User: How can a minibinder grip a site that mixes a strand's backbone hydrogen-bonding groups with greasy patches and scattered charges? The target is a pyruvate/ketoisovalerate oxidoreductase catalytic domain-containing protein.

Target: MDRQIRFSGFGGQGVVLMGIVLARAAALYDKPVGEDGKEHRKFAIQTQSYGPSARGGHSKCDIKISDEEMLYPFVEIPDYLVIMSQQAYSKYIGERRPDTKIIIDPDLVLDRPKGDVYLVPSTKAAEEMGTRIVANVVMLGAFRQISGIVSQEALEKALFETVPKPTHDLNRNALALGAKLGTEAMNNRSKG

Starting binder: MARHLRIEILDEDGEVTQSTHFFTDDPDQPLRVPSPTGKARIIRLDADGNVLETVPAENAVLIR

Computed backbone of the complex, before any changes:
């Protein structure tokens, strides 16, 4: 199994946090039992860049997850592209294959690509929970549900190691709401 | 054992231009992260995010 993921949005949406949590979950806590009856680890790499490309409203991070050690950390064309701002859509939507799965917050991104699109209203859901601050965690939960790349349990454990303890209940609820929205997006996905 | 490795790629002024994060039970896991300036450093973190070690590195970085 080899997967390349890009989370993208605007600065302050916590897109980098989404990637760090996913990589931690995949590498440390998602250890499926193989045919030999032993747990087998995954390998995960998360990459982010600083400087002019990260300023002015754009933010993204790249994650690679594999059953094998990886010698090259960069994502060129992702298998999953998550988009949480219209500017990120404009910048990254062309960096895909026909089989790249596109996941969009429909309240923040009005344009739609041809093909399969998963609509996850993560910002609206976070606002209904009482704070937009957790929209990234809602989207991360939906991404997990759609992709199945790590278990819910592994993702939750990684999240709790990454966010402050006073926020654990809020973040747990955001992740669970994300899973529900991910299931709904899979049932209702737009074909273009 | 270190569970979080952060490789920082540096510009000629010593500023971080890129971070690559690895999470591993195996601190000898190999990785190559190209640096345009040849300047990088490896930061080993514990599970709580505390810095255990900072090691300078150059060009392609192999973690063992």
């Amino acid at each position: 199994m080899d997967r390349q993921i890009r989370f993208s949005g605007f600065g302050g949406q916590g897109v980098v946090l989404m990637g760090i949590v996913l990589a931690r979950a995949a590498a440390l806590y998602d250890k499926p039992v193989g045919e030999d009856g032993k747990e087998h680890r995954k390998f995960a790499i998360q990459t982010q860049s600083y400087g002019p490309s990260a300023r002015g409203g754009h933010s993204k991070c790249d994650i690679k997850i594999s059953d094998e050690e990886m010698l090259y950390p960069f994502v060129e064309i992702p298998d999953y592209l998550v988009i949480m701002s219209q500017q990120a859509y404009s910048k990254y939507i062309g960096e895909r294959r026909p089989d790249t799965k596109i996941i969009i917050d429909p309240d923040l991104v009005l344009d739609r690509p041809k093909g399969d699109v998963y609509l996850v209203p993560s910002t609206k859901a976070a606002e209904e929970m009482g704070t937009r601050i957790v929209a990234n965690v809602v989207m991360l939960g939906a991404f997990r549900q759609i992709s199945g790349i790590v278990s819910q349990e592994a993702l939750e454990k990684a999240l709790f190691e990454t966010v402050p303890k006073p926020t654990h209940d809020l973040n747990r609820n955001a992740l669970a709401l994300g899973a529900k929205l991910g299931t709904e997006a899979m049932n209702n996905r737009s074909k273009g | 054992m270190a569970r979080h490795l952060r490789i920082e790629i540096l510009d000629e002024d010593g500023e971080v231009t890129q971070s690559t994060h690895f999470f591993t039970d195996d601190p000898d896991q190999p990785l190559r992260v190209p640096s345009p300036t040849g300047k990088a450093r490896i930061i080993r973190l514990d599970a709580d995010g505390n810095v255990l070690e900072t090691v300078p590195a150059e060009n392609a970085v192999l973690i063992r």

Expert: It has to match both backbone and side chains. All structures and binding effects here come from computer prediction, with none measured in a laboratory.

The binder's second strand pairs with the target through backbone hydrogen bonds from T17, S19 and H21 to target Y50, Q48 and Q46. Binder F23 rests against a target helix, and binder D25 forms a salt bridge with target K31. Residues belong to the binder unless marked as the target's, and each variant builds on the baseline, the best design so far.

User: Would R3→K with S19→T help or hurt the interaction?

Expert: Neither, really, by prediction, so the baseline stays. T19 preserves serine's hydroxyl and its contacts with target Q48 and Y50. Loop residue K3 reaches target L28 and H21 meets target I20, but two hydrogen bonds to target R41 disappear.

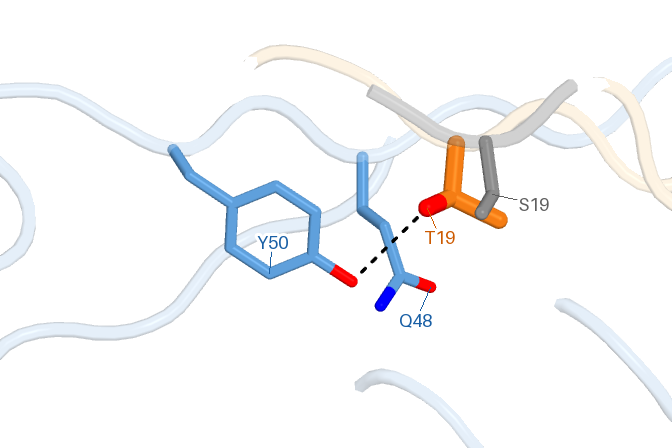
S19→T beside target Q48 and Y50, with the old side chain gray, the new one orange and target residues blue. Each close-up shows one of several predicted models, with close polar atoms joined by dashes; the text counts only contacts that most of the models share.

User: Rate T20→K with A47→W as positive, negative or null for affinity.

Expert: Negative, the prediction suggests. Strand residue T20 only grazes target I45, Q46, T47 and P73, and loop residue A47 brushes target R24. The larger replacements may crowd the interface, but the variant has no reliable placement, and neither can be blamed alone.

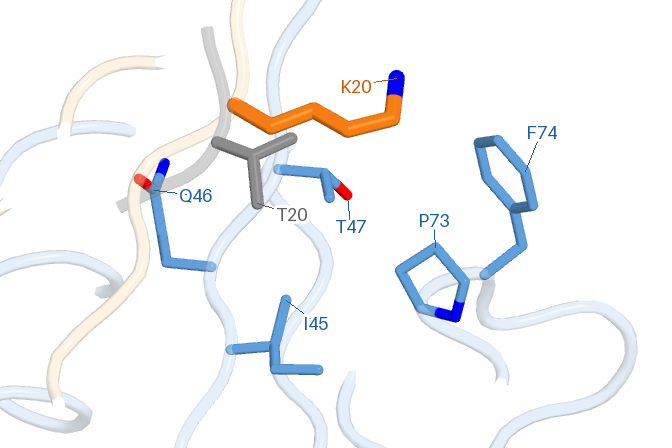
T20→K near target I45, T47 and P73.

User: Is the Q18→A variant a poorer binder than the baseline?

Expert: No, it is predicted to be equivalent, and is not kept. This strand position loses target T47 but still touches target F74, so glutamine's length seems dispensable.

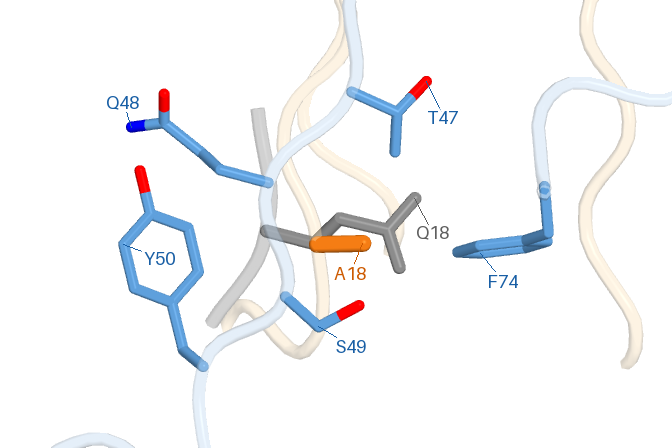
Q18→A near target T47 and F74.

User: Does H21→E with F23→P bring stronger binding?

Expert: No, predicted binding weakens. In the baseline, H21 pairs with target Q46 and F23 lies against target A23, R24 and L28. The new contacts are uncertain, though proline lacks both the aromatic ring and a backbone NH.

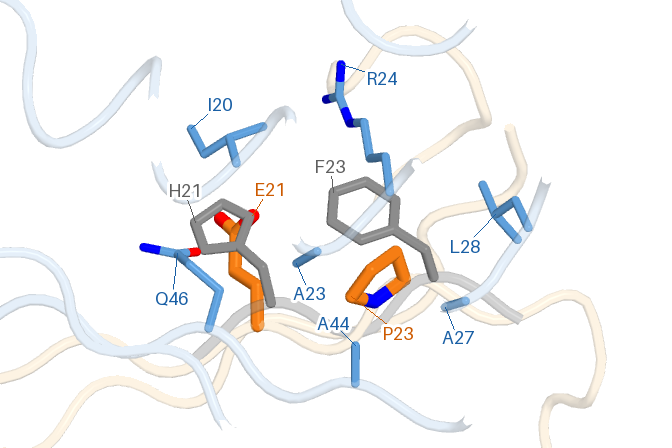
H21→E and F23→P near target A23, R24, L28 and Q46.

User: Give a verdict on Q18→L, T20→D, H21→D and T54→V: tighter, looser or the same?

Expert: Far looser, as modelled, with no dependable bound arrangement. T54, on another strand, has no steady contact to lose. The others line target Q46, T47 and F74, where shielding two carboxylates from water could be costly.

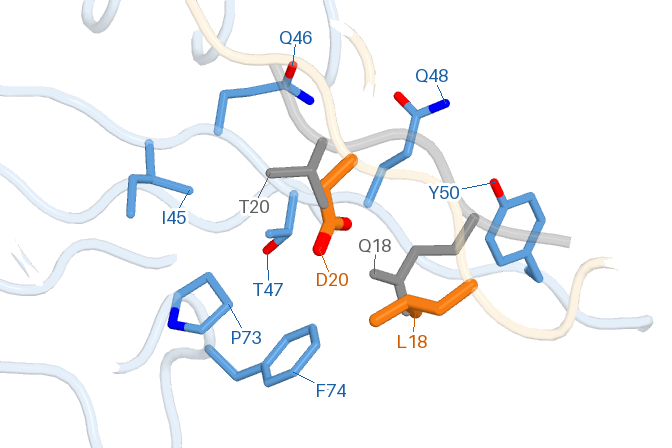
Q18→L and T20→D near target I45, T47 and F74.

User: Would G14→D with Q18→L, T20→D and H21→D help or hurt?

Expert: Hurt greatly, by prediction. G14 sits in a loop without lasting target contact, and the variant's placement is again unresolved. The three substitutions shared with the previous variant are the likely cause.

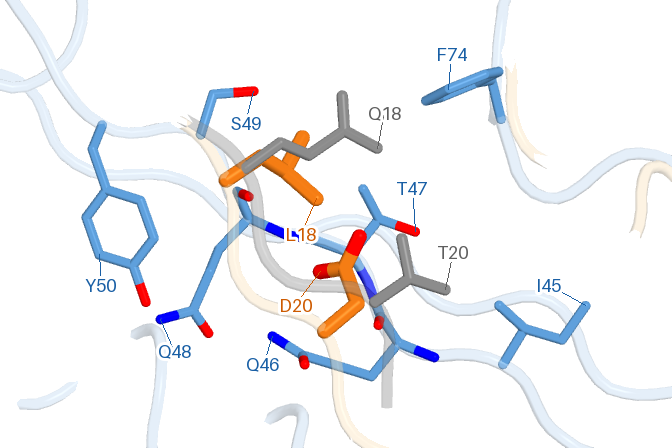
Q18→L and T20→D near target T47 and F74, with the variant laid onto the earlier design's pose.

User: How do Q18→L and T20→D rate on their own?

Expert: Negative for predicted affinity, though less severely, which suggests H21→D adds harm in the larger sets. New contacts cannot be assigned. Aspartate may suit the nonpolar target I45 and P73 poorly, but its effect is not separated from leucine's.

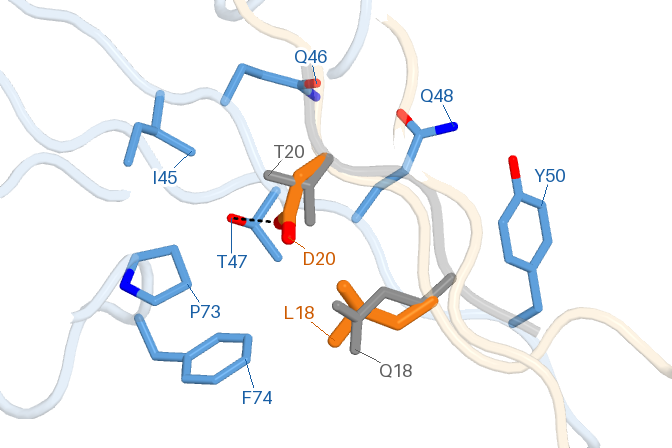
Q18→L and T20→D near target I45, P73 and F74.

User: Is F23→P alone a poorer binder?

Expert: Yes, a poorer one in the prediction, with no settled position on the target. Losing the ring against target A23, R24 and L28 could explain this, as could distortion of the strand.

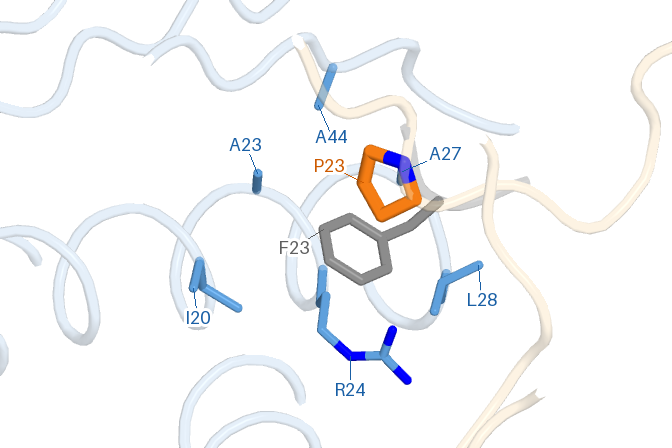
F23→P near target A23, R24 and L28.

User: Does F23→V strengthen binding?

Expert: No, computed binding weakens, and the contacts are uncertain. Valine is hydrophobic and suits strands, so its shared shortcoming with proline is probably too little reach and surface to cover the target helix.

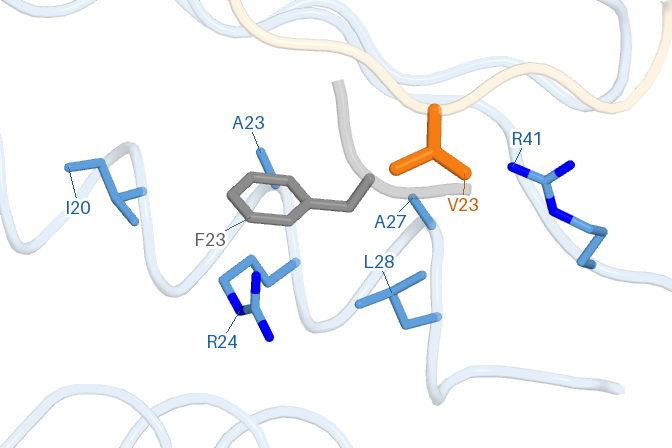
F23→V near target A23, R24 and L28.

User: What is the verdict on Q18→A with H21→N?

Expert: Tighter, as predicted, and this becomes the baseline. A18 still touches target F74. N21 keeps the backbone bond to target Q46 and replaces histidine's packing with another hydrogen bond, a natural match between amides. Since Q18→A alone is neutral, asparagine probably supplies the gain.

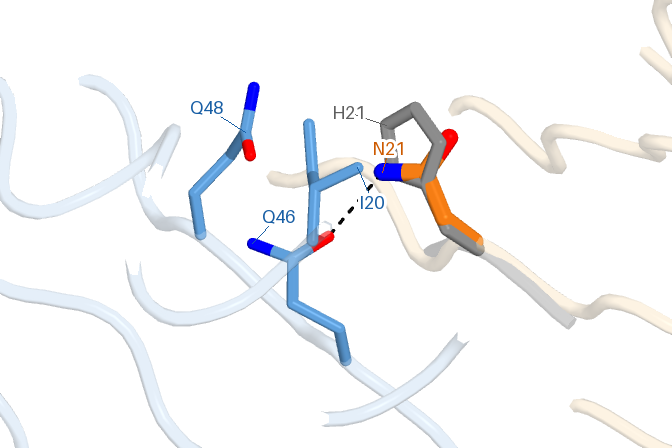
H21→N near target I20, Q46 and Q48.

User: Would E12→D with P30→G help or hurt?

Expert: Neither, in the model, so they are not retained. Both are in loops. Position 12 has no steady contact either way, while G30 trades packing against target E69 for a backbone hydrogen bond to it.

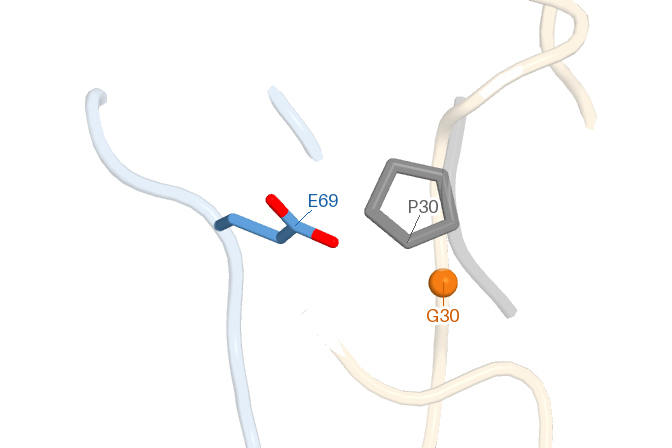
P30→G beside target E69.

User: Rate S19→Q with P30→D for affinity.

Expert: Most likely null, by prediction, leaving the baseline unchanged. Q19 keeps the bonds to target Q48 and Y50 and adds packing against the former. D30 brings a negative charge near target E69, so the effects may cancel or both be small.

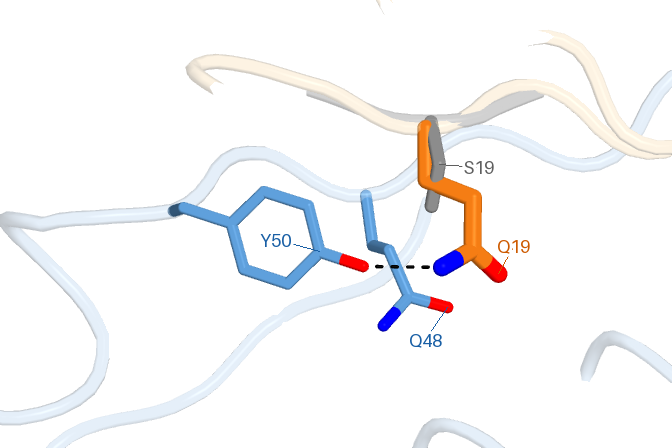
S19→Q beside target Q48 and Y50.

User: Is the variant with T20→F and F23→V a poorer binder?

Expert: Yes, it is predicted to be far poorer, without a trustworthy placement. The substitutions remove the hydroxyl that now bonds to target T47 and the ring covering the target helix. Valine alone costs less on the earlier baseline, hinting that bulk at position 20 adds harm.

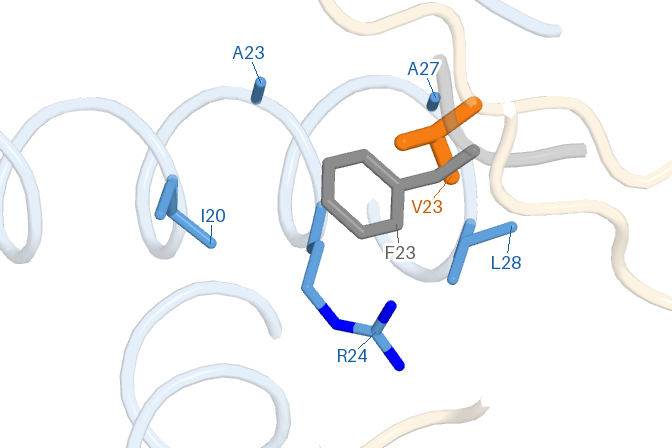
F23→V near target I20, A23, R24 and L28.

User: Does P34→F bring stronger binding?

Expert: Yes, stronger binding is predicted, and F34 joins the baseline. On the third strand, proline touches only target P73, whereas phenylalanine spans target L71, Y72, P73 and F74. A broad ring plausibly buries more of this hydrophobic loop.

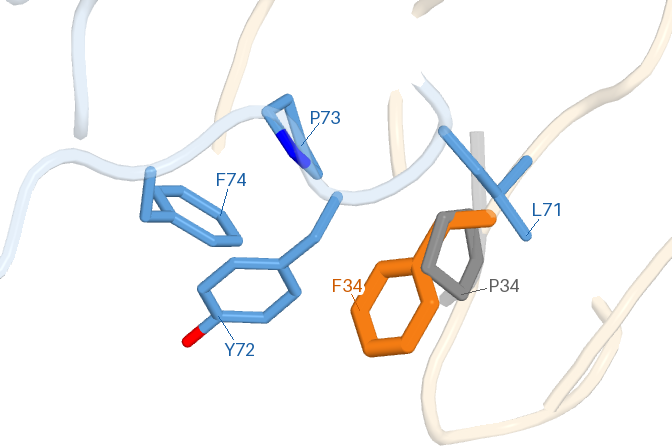
P34→F beside target L71, Y72, P73 and F74.

User: Tighter, looser or the same with V16→P, T20→S, A47→D and N59→Q?

Expert: Tighter, as computed, and all four carry forward. Loop residue P16 keeps valine's contact with target Y50. S20 exchanges packing against target I45 and P73 for a hydrogen bond to target T47. D47 approaches the like-charged target E161, and position 59 still has no steady partner. Elsewhere, R3 gains target L28 and Y29 but nears the positive target R24, and F34 loses target L71. No single substitution can take the credit.

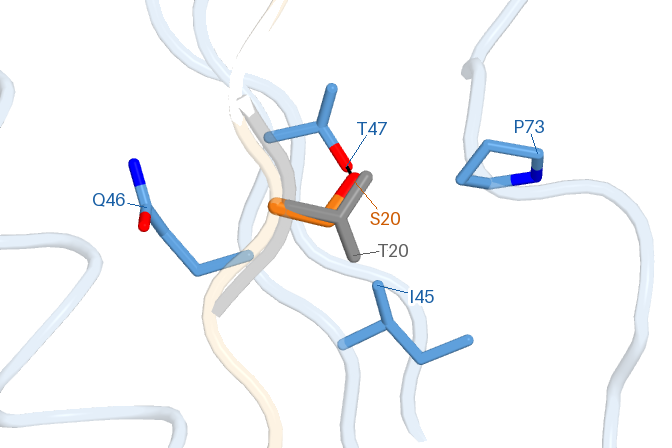
T20→S near target I45, T47 and P73.

User: Would S35→P help or hurt?

Expert: Hurt, the model indicates, so serine stays. Neither residue at this loop position holds the target, so direct contacts give no explanation. Proline may act through backbone shape, since R3 loses target L28 and Y29, although packing appears elsewhere.

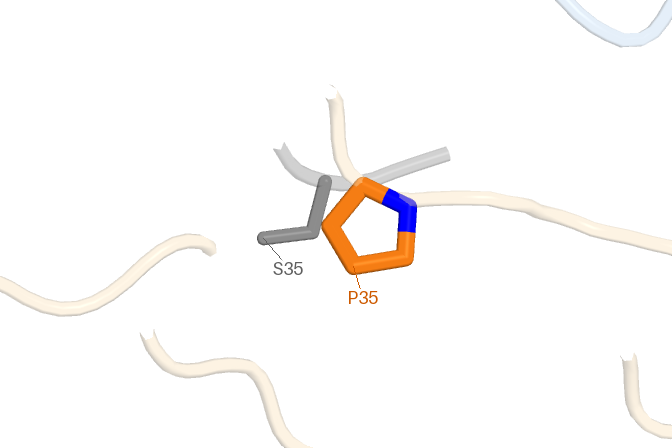
S35→P, with no target residue close enough to draw.

User: Rate D47→A with D48→E as positive, negative or null.

Expert: Null for expected affinity, and the baseline stands. A47 removes the charge near target E161, while loop position 48 has no steady contact before or after. D47 therefore seems unlikely to drive the earlier gain.

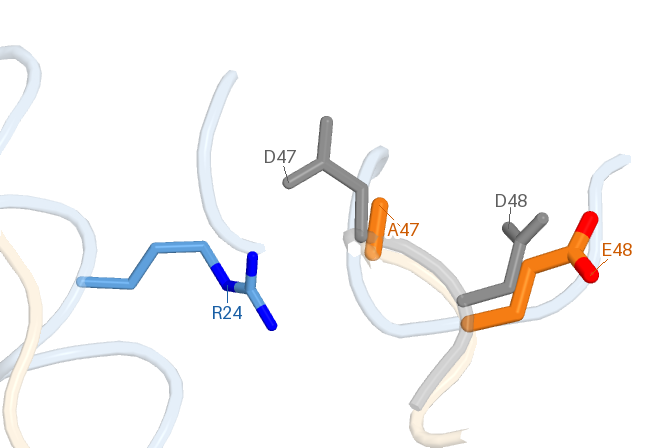
D47→A and D48→E near target R24.

User: Which design is best overall?

Expert: The one carrying V16→P, Q18→A, T20→S, H21→N, P34→F, A47→D and N59→Q. It is predicted to bind far better than the start, with a confidently modelled interface.

Final binder: MARHLRIEILDEDGEPTASSNFFTDDPDQPLRVFSPTGKARIIRLDDDGNVLETVPAEQAVLIR

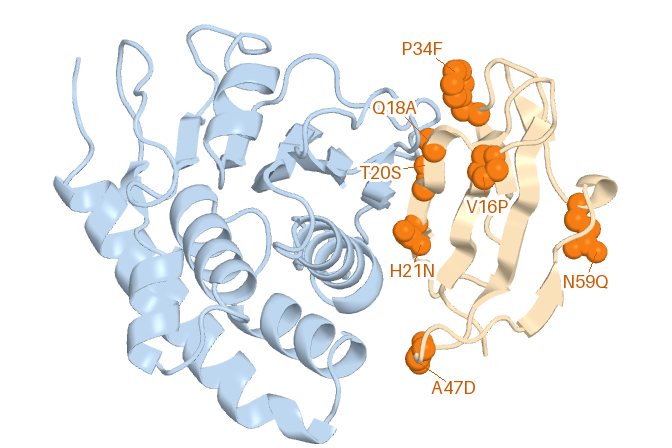
The final complex, with the target pale blue, the binder pale orange and side chains that differ from the start as orange spheres.

User: What does this target want from a binder?

Expert: The predictions favor a strand whose positions 17, 19 and 21 pair with target Y50, Q48 and Q46, flanked by two aromatic rings: F23 on the helix at target A23, R24 and L28, and F34 on target Y72, P73 and F74. Along that strand they favor compact, neutral hydrogen bonders, with asparagine at 21 and serine or threonine at 20. Alanine suffices at 18, and positions 19 and 30 tolerate variety. At the rim, T24 and Q29 bond to target R41, and D25 pairs with target K31.

They disfavor shrinking F23 and placing proline at 35. Charge or bulk at 20 and acids at 21 also look worth avoiding, although that evidence comes only from combined substitutions.